# Designing a minibinder for a putative sugar reductase

The binder covers a surface made of β-strands, neighbouring helices and surrounding loops, where hydrophobic side chains lie among charged ones. This surface belongs to a putative sugar reductase from Enterobacteriaceae, and the sequence shown may be just one domain of it. All structures and outcomes here come from computer prediction, not laboratory measurement.

Target sequence: MKKIPLGTTDITLSRMGLGTWAIGGGPAWNGDLDRQICIDTILEAHRCGINLIDTAPGYNFGNSEVIVGQALKKLPREQVVVETKCGIVWERKGSLFNKVGDRQLYKNLSPESIREEVEASLQRLGIDYIDIYMTHWQSVPPFFTPIAETVAVLNELKAEGKIRAIGAANVRC

Starting binder, 67 residues: MKYTVIVIDEEEEDVEDVFDEDDEDDRELLEAILELLENVPGIQAVTLPILDPDTAEVVKRLIIKRE

Here is the predicted structure of the unmutated complex.
């Protein structure tokens, strides 16, 4: 599959990615996905020339990232562009985003929350760096973070080598 | 294959309507989708972001669900 350069970065992307929203399972996807089928989907997509894996911590409370991480153990890390997101959390409070069963998801784009999120994502994915790191949604009241503060912490993470590129959030799910 | 294809915002019934069959790059994407679904027969649903070849921005997302 032909690769597309990402701006001025050294990252190249397949024209088609693999989204992992359905892979995470949970109430939106009828729950009981076979983990091995999910892993096999990621591996087969890579074999078909897809190098972009799009995941998020908000996809079933981190479960999508855990499954992606299991598949990544079977792939050359340099051949996979891992895209994940920040700003949707459940262990910190923020602006209410969504209620899922008895659990709640919040929007929180504060520097402190983002620093906790990136470490959690690296751990769930089992990787030392994220290729593309994005805000999942915009910050909104009542827990609002000015975009300049969010951008500043994202640039710090890039300088620290934890992320390679900062992406724009995809606005549709 | 018994899959429903959904393009975000509007439902599309056929994955071939998303791609230009006269475009070689589009044919390659379609072939990859069909191969993925054939070689992993247990797939219940998959989402596939499609990028602009010039900008690398996501221009659409396909949601492919088993009927």
């Amino acid at each position: 599959m032909k690769k597309i350069p990402l701006g001025t970065t050294d990252i190249t992307l397949s024209r088609m990615g693999l989204g992992t929203w359905a892979i995470g399972g949970g109430p939106a996807w009828n729950g009981d996905l076979d983990r091995q089928i999910c892993i096999d989907t990621i591996l087969e997509a890579h074999r078909c020339g897809i190098n972009l894996i799009d995941t998020a911590p908000g996809y079933n409370f981190g479960n999508s990232e855990v499954i992606v991480g299991q598949a990544l153990k079977k792939l050359p890390r340099e051949q996979v562009v891992v895209e994940t997101k920040c700003g949707i959390v459940w262990e910190r409070k923020g602006s209410l985003f969504n209620k899922v069963g008895d659990r709640q998801l919040y929007k929180n784009l504060s520097p402190e929350s983002i620093r906790e999120e990136v470490e959690a994502s690296l751990q769930r994915l089992g990787i030392d760096y994220i290729d593309i790191y994005m805000t999942h949604w915009q910050s909104v009241p009542p827990f609002f973070t000015p975009i300049a503060e969010t951008v500043a912490v994202l640039n710090e993470l890039k300088a620290e080598g934890k992320i390679r590129a900062i992406g724009a959030a995809n606005v549709r799910c | 294959m018994k899959y429903t294809v959904i393009v975000i915002d509007e439902e599309e019934e056929d994955v071939e309507d998303v791609f230009d069959e006269d475009d070689e790059d589009d044919r390659e994407l379609l072939e990859a989708i069909l191969e993925l679904l054939e070689n992993v027969p247990g797939i219940q649903a998959v989402t596939l972001p499609i990028l602009d070849p010039d900008t690398a921005e996501v221009v659409k997302r396909l949601i492919i669900k088993r009927e």

In the starting model, the binder's second strand forms backbone hydrogen bonds with target R15, G17 and G19. Its first helix runs from target M1 and R15, past M16, to T41 and E44. Each mutant is made from, and compared with, the best design so far, called the parent sequence.

## The helix, the paired strand and their loops

Could you say whether the binder changes D25N, E28K, L51I and D52N are likely to hurt the interaction? Yes, the prediction is that they hurt it badly. Binder L51 lies against target L13, R15 and L52 and makes a backbone hydrogen bond with R15, whereas isoleucine keeps only the L52 contact. The pose shifts, with binder positions 25, 28 and 29 moving toward target C48. Removing acidic groups near target K2 and R15 may contribute, but no single change can be blamed.

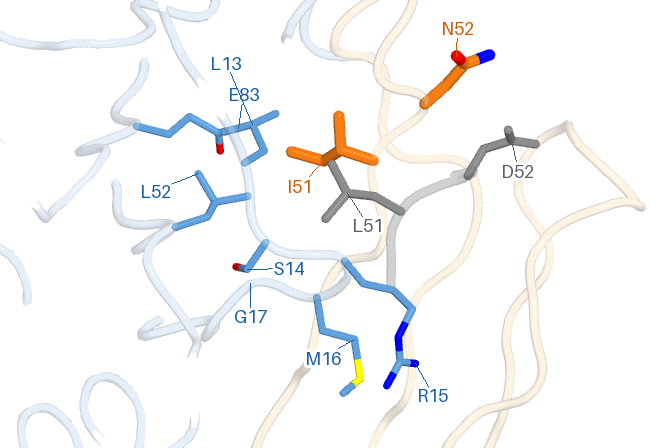
L51I and D52N near target L13, R15 and L52, with old side chains in gray, new ones in orange and target residues in blue. Here and below, any dashes link polar atoms that lie close in one sampled model; the text counts only contacts that most of the models share.

True or false: L36R with V58S makes a weaker binder? True, predicted binding is far weaker. Binder L36 rests on target T41 and E44, while binder V58 has no consistent partner. Arginine might seem a match for E44, but the mutant cannot be placed reliably, suggesting that hydrophobic packing matters more here than a possible salt bridge.

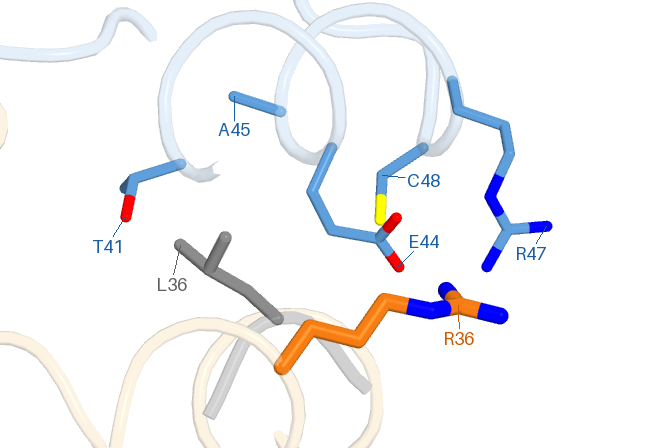
L36R beside target T41, E44, A45 and C48.

What does L48Q with P53L do to affinity? It lowers the predicted affinity sharply. In the parent sequence, binder L48 covers target M16 and L18, and binder P53 only grazes target I4. No dependable binding arrangement emerges, plausibly because a polar amide suits that greasy patch poorly.

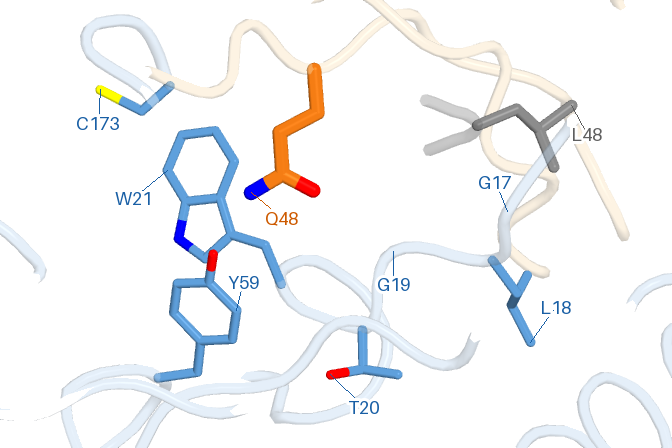
L48Q, laid onto the parent's pose, near target G17, L18 and G19.

Does the binder bind better with L48E and A56K? No, it is expected to bind much worse, and its position becomes uncertain. Glutamate would bring a charge to target M16 and L18. Lysine would bring another to the nonpolar target residues I4, P5, L6 and L13, which binder A56 skims. Either could be costly to shield from water.

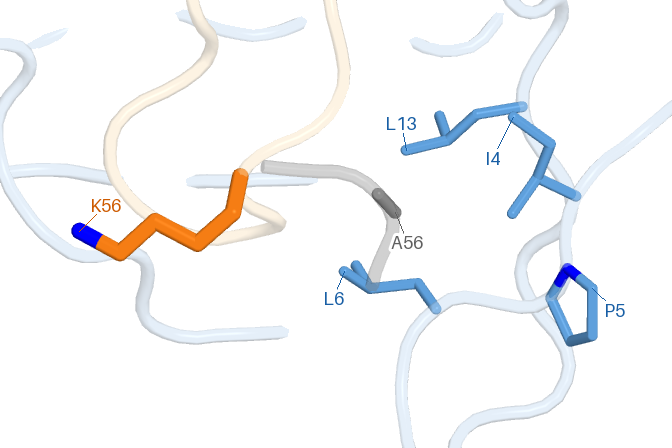
A56K, laid onto the parent's pose, near target I4, P5, L6 and L13.

How do I43L, I50A, A56R and R61F look for binding? Very poor: computed binding deteriorates steeply, with no trustworthy pose. Binder I43 contacts target T41, binder I50 contacts target M16, and binder R61 brushes target D54. Alanine would cover less of M16, and arginine again puts a charge at binder position 56, though the effects cannot be separated.

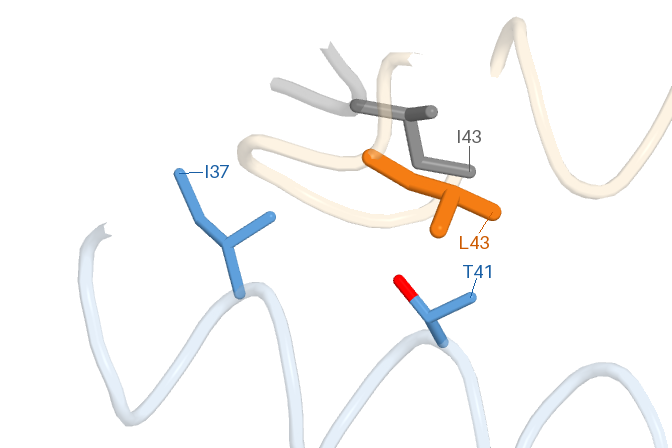
I43L, laid onto the parent's pose, beside target I37 and T41.

Would you expect Q44W and P53K to harm the interaction? Yes, the predicted harm is large. Binder Q44 only brushes target L33, while tryptophan settles against both L33 and W29, so added contact does not guarantee improvement. The new lysine lies near target R15, where like charges may repel, and losing proline may loosen the binder's loop.

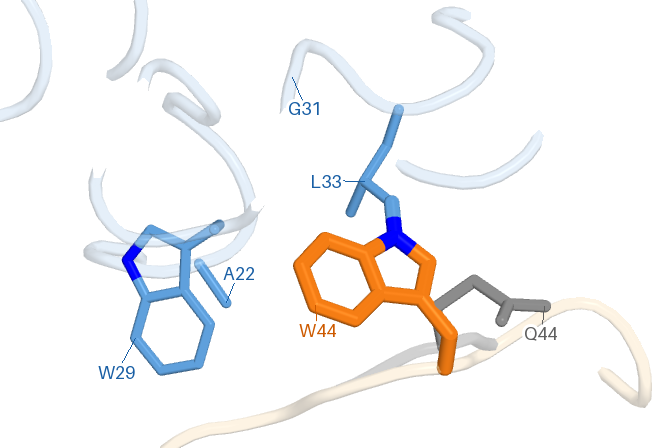
Q44W near target A22, W29, G31 and L33.

## Around target R15 and E44

Is it true that E35N, L36A, A45M and L51F weaken binding? It is, and by a wide predicted margin. In the parent sequence, binder E35 forms a salt bridge with target R47, and binder A45 sits against target W29. The mutant removes that charge, shrinks L36 and enlarges both A45 and L51. Gaps and crowding are both plausible, but the modelled complex is too uncertain to show either.

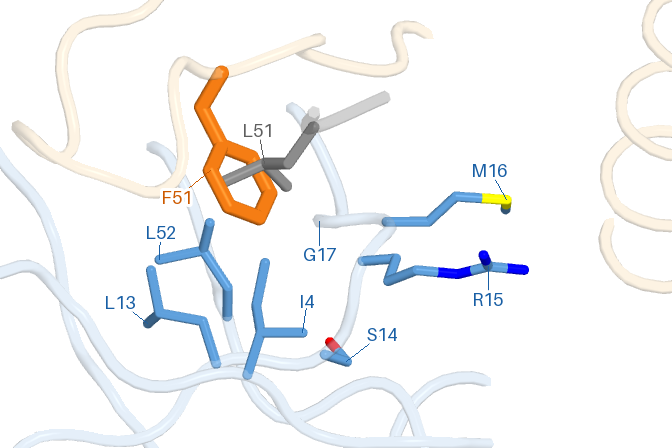
L51F among target I4, L13, R15 and L52.

Can you tell what L29K, L51H, A56P and V58I do to affinity? They greatly reduce the computed affinity, leaving no clear docking position. Binder L29 leans on target M1 and R15, so lysine would place a positive charge beside an arginine. Histidine would also make binder position 51 more polar where it meets target L13 and L52.

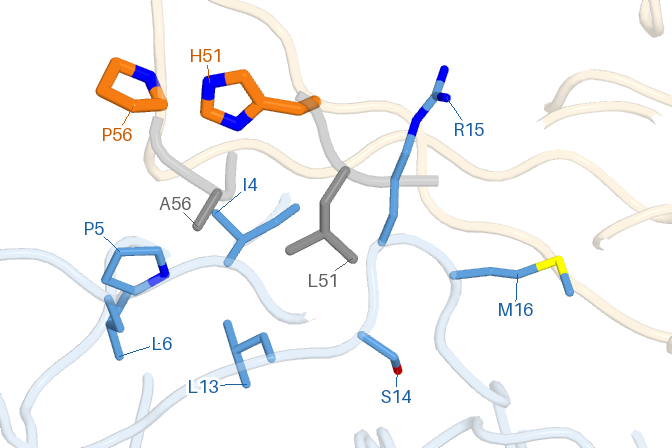
L51H and A56P, laid onto the parent's pose, near target I4, L6, L13 and R15.

Is binding any better with D25N, A32V, A45S and L51P? No, it is predicted to be far worse, and the binder finds no convincing placement. Binder D25 and A32 make only glancing contacts, and serine adds polarity beside target W29. Proline is a natural suspect: it has no backbone NH and fits strands poorly, yet it lands where the binder pairs with target R15.

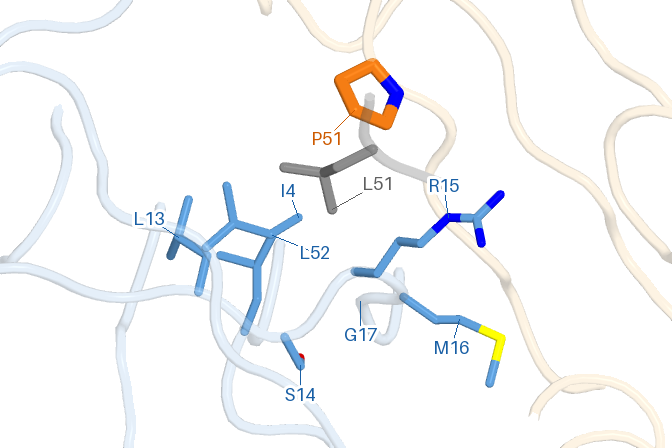
L51P, laid onto the parent's pose, near target L13, R15 and L52.

How does the pair D25Y and L36Y look? Poor, with a large fall in modelled binding and an unresolved pose. One tyrosine removes an acid near target K2 and R15. The other puts a broad ring where binder L36 fits against target T41 and E44, a space that may be too tight for it.

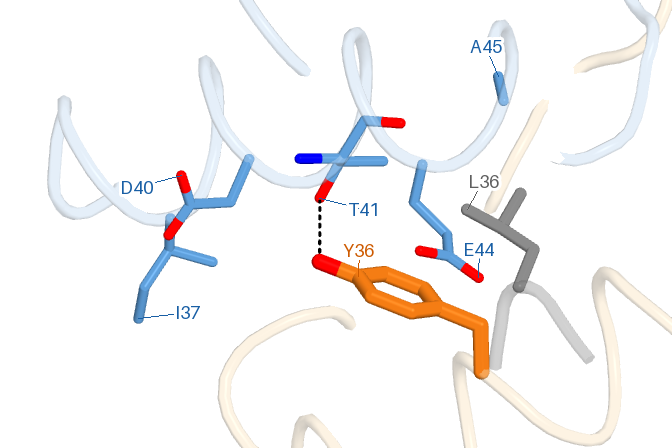
L36Y beside target D40, T41, E44 and A45.

## The second strand and its surroundings

Are I8Y and P49Y likely to hurt the interaction? No, they are predicted to help. Binder position 8 has no regular target contact before or after. Tyrosine at 49 keeps proline's backbone hydrogen bond with target G17 and its packing against G17 and L18. It also reaches target G19, D54 and V171, and hydrogen-bonds to D54.

Binder L51 gains another hydrogen bond to target R15, while binder I43 eases away from target T41. The ring probably suits the space over the target's glycines, though an indirect effect of I8Y cannot be excluded. Both changes enter the parent sequence.

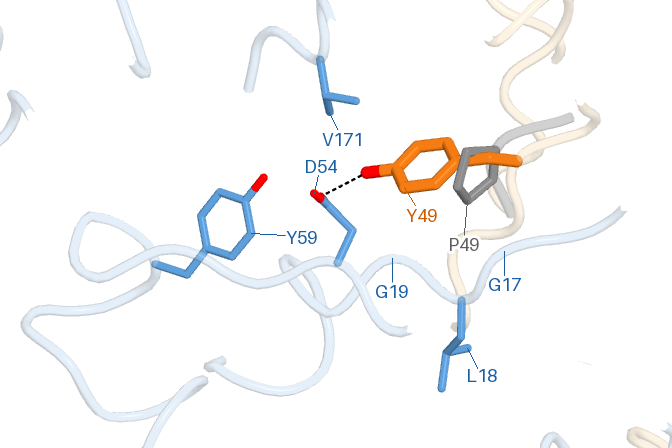
P49Y beside target G17, L18, G19, D54 and V171.

True or false: E35Q, V46I, D52Q and A56L weaken binding? True, the mutant is predicted to be weaker. Binder Q35 trades the salt bridge with target R47 for a hydrogen bond to E44. Binder I46 meets target L18 and T41 more fully, and binder L56 meets target I4 and L6. However, binder Y49 loses its packing against target G17 and its hydrogen bond to D54, which may outweigh those gains.

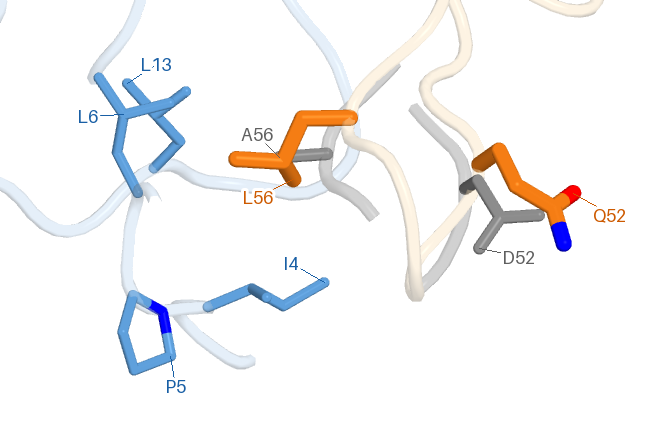
A56L and D52Q near target I4, P5, L6 and L13.

What do E12G and D26E do to affinity? They leave the predicted affinity about the same. Binder D26 forms a salt bridge with target R15 in the starting model, but in this comparison neither position holds a steady contact, before or after. Only small adjustments appear along the binder's second strand, and the parent sequence stays as it is.

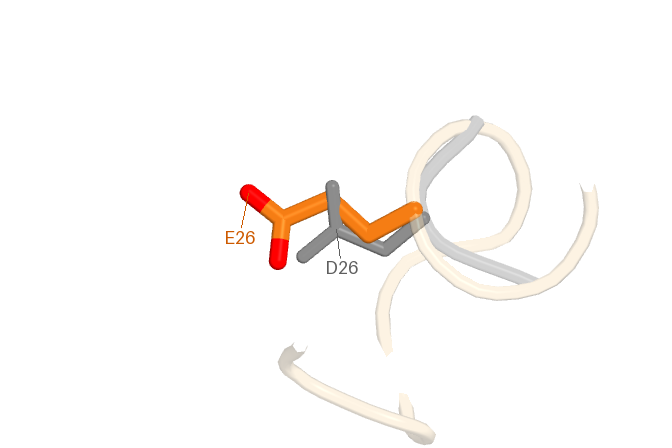
D26E, with no target residue close enough to be drawn.

Does the binder do better with G42H and L48Y? No, its computed binding is much worse. Binder Y48 keeps leucine's contacts with target M16 and L18 and adds target I50, but the binder loses packing against target M1, D40 and T41. The hydroxyl may be unwelcome among hydrophobic side chains. Alternatively, histidine, which like glycine merely grazes target I37, may strain the binder's loop.

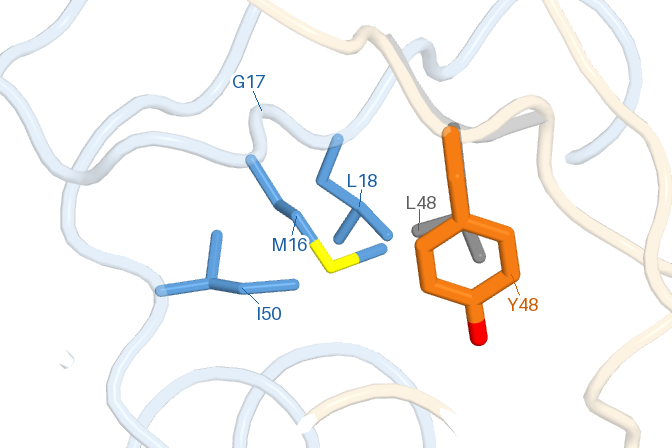
L48Y against target M16, L18 and I50.

## Where helix and strand meet the target

How do L36G and P53Q look for binding? Very unfavorable, with a steep predicted decline. Glycine gives up leucine's packing against target T41 and E44, and neighbouring binder E35 loses its contacts with target R47 and C48. Binder Q53 and D23 engage target R15, but apparently cannot compensate. Glycine probably leaves a hollow and may also destabilize the helix.

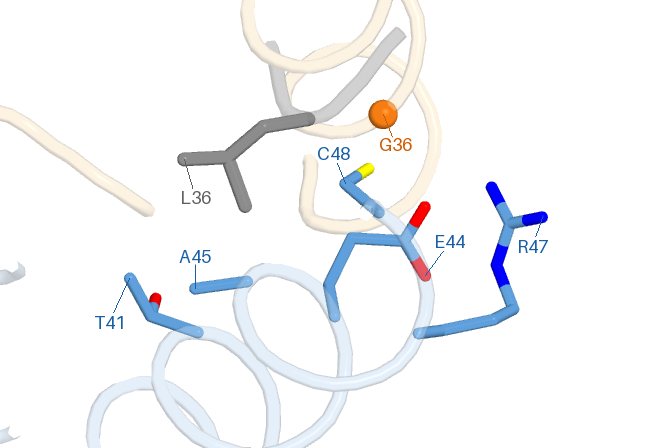
L36G near target T41, E44, R47 and C48.

Could E35R, I43Y, Q44H and Y49P hurt the interaction? Yes, severely, according to the prediction. Restoring proline at binder position 49 preserves the backbone bond with target G17 but surrenders target G19, D54 and V171, which fits the idea that tyrosine is useful there. Binder R35 loses the salt bridge with target R47 and forms none with E44. Binder positions 43 and 44 keep much the same contacts.

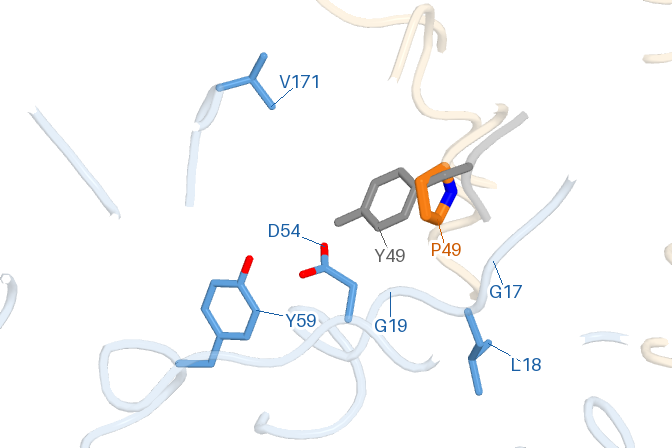
Y49P beside target G17, G19, D54 and V171.

Is it true that D14E, I33V, L48F and K65R make a weaker binder? No, predicted binding becomes stronger. Binder F48 spans target M16, L18 and I50, extending leucine's reach without tyrosine's hydroxyl. Binder V33 stays on target M16, binder R65 stays on target W29, and binder position 14 remains without a steady partner.

Elsewhere, binder L36 gains target A45, while binder Y49 lets go of target L18 and binder I63 of target W29. The smaller valine may make room for the ring, but neither change is tested alone. All four join the parent sequence.

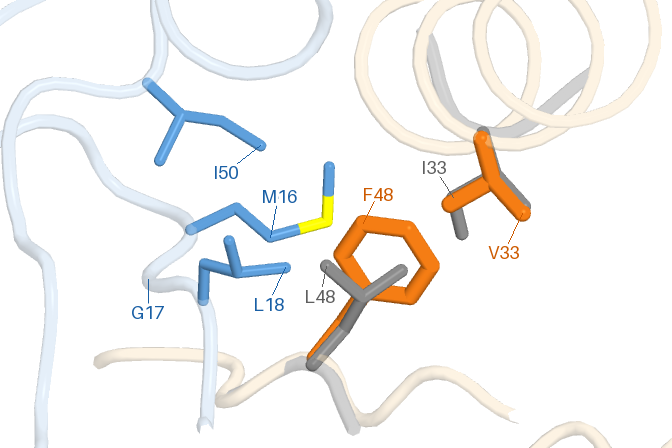
L48F and I33V around target M16, L18 and I50.

What do L36I and I43L do to affinity? The expected affinity hardly moves. Binder I36 meets target E44 and A45 just as leucine does, and binder L43 sits more firmly against target I37 and T41. Both swaps preserve size and hydrophobicity, which probably explains the tolerance. Neither is carried forward.

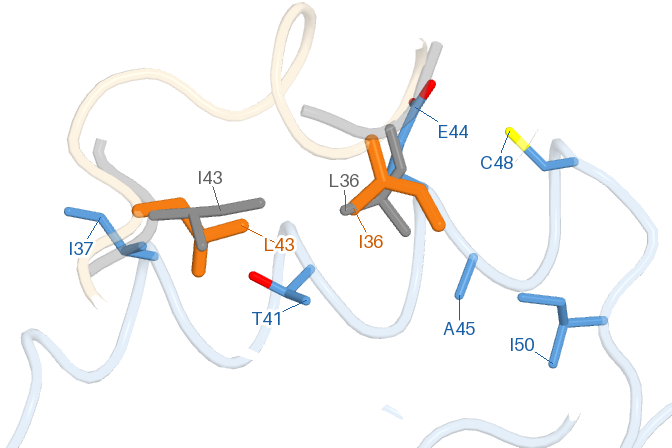
L36I and I43L near target I37, T41, E44 and A45.

Does the binder bind better with D25Q, G42A, I43Y and Y49F? No, far worse in the prediction. Binder F49 still covers target G17, G19 and D54, but without a hydroxyl it cannot hydrogen-bond to D54, and it loses target R172. Binder Q25 gains a hydrogen bond to target R15, while binder D26 loses the salt bridge it makes with R15 in this parent. Binder A42 and Y43 both gain packing against target I37. The lost polar bonds offer a possible explanation, as does replacing the loop's glycine.

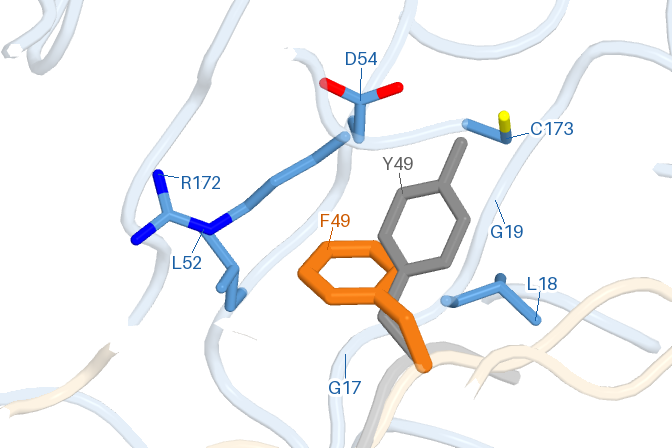
Y49F near target G17, G19, D54 and R172.

## What this surface asks of a binder

The best design carries I8Y, D14E, I33V, P49Y, L48F and K65R. It has a confidently modelled interface and is predicted to bind better than the starting binder.

Final sequence: MKYTVIVYDEEEEEVEDVFDEDDEDDRELLEAVLELLENVPGIQAVTFYILDPDTAEVVKRLIIRRE

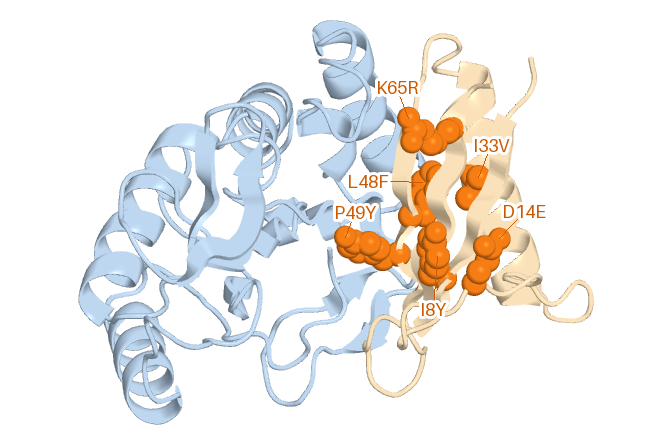
The whole final complex, with the target in pale blue, the binder in pale orange and side chains that differ from the start as orange spheres.

Because every mutant combines changes, the lessons for individual positions are inferences. The predictions favor a binder strand whose positions 47, 49 and 51 pair with the backbone of target G19, G17 and R15. Along it, they favor phenylalanine at 48 over target M16, L18 and I50, and tyrosine at 49 to cover the glycines and hydrogen-bond to target D54. The best design also keeps binder I50 on target M16 and binder L51 against target L13 and L52.

On the binder's helix, the predictions favor leucine or isoleucine at 36 against target E44 and A45, with hydrophobic residues at 29 and 33 near target M16. They disfavor polar or charged groups at binder position 48, tiny, aromatic or charged residues at 36, and every replacement tried at 51. Mutants that replace binder G42 or P53, or put a positive charge at 56, also fare poorly. Extra contacts at the rim are not predicted to pay when the central packing and hydrogen bonds are lost.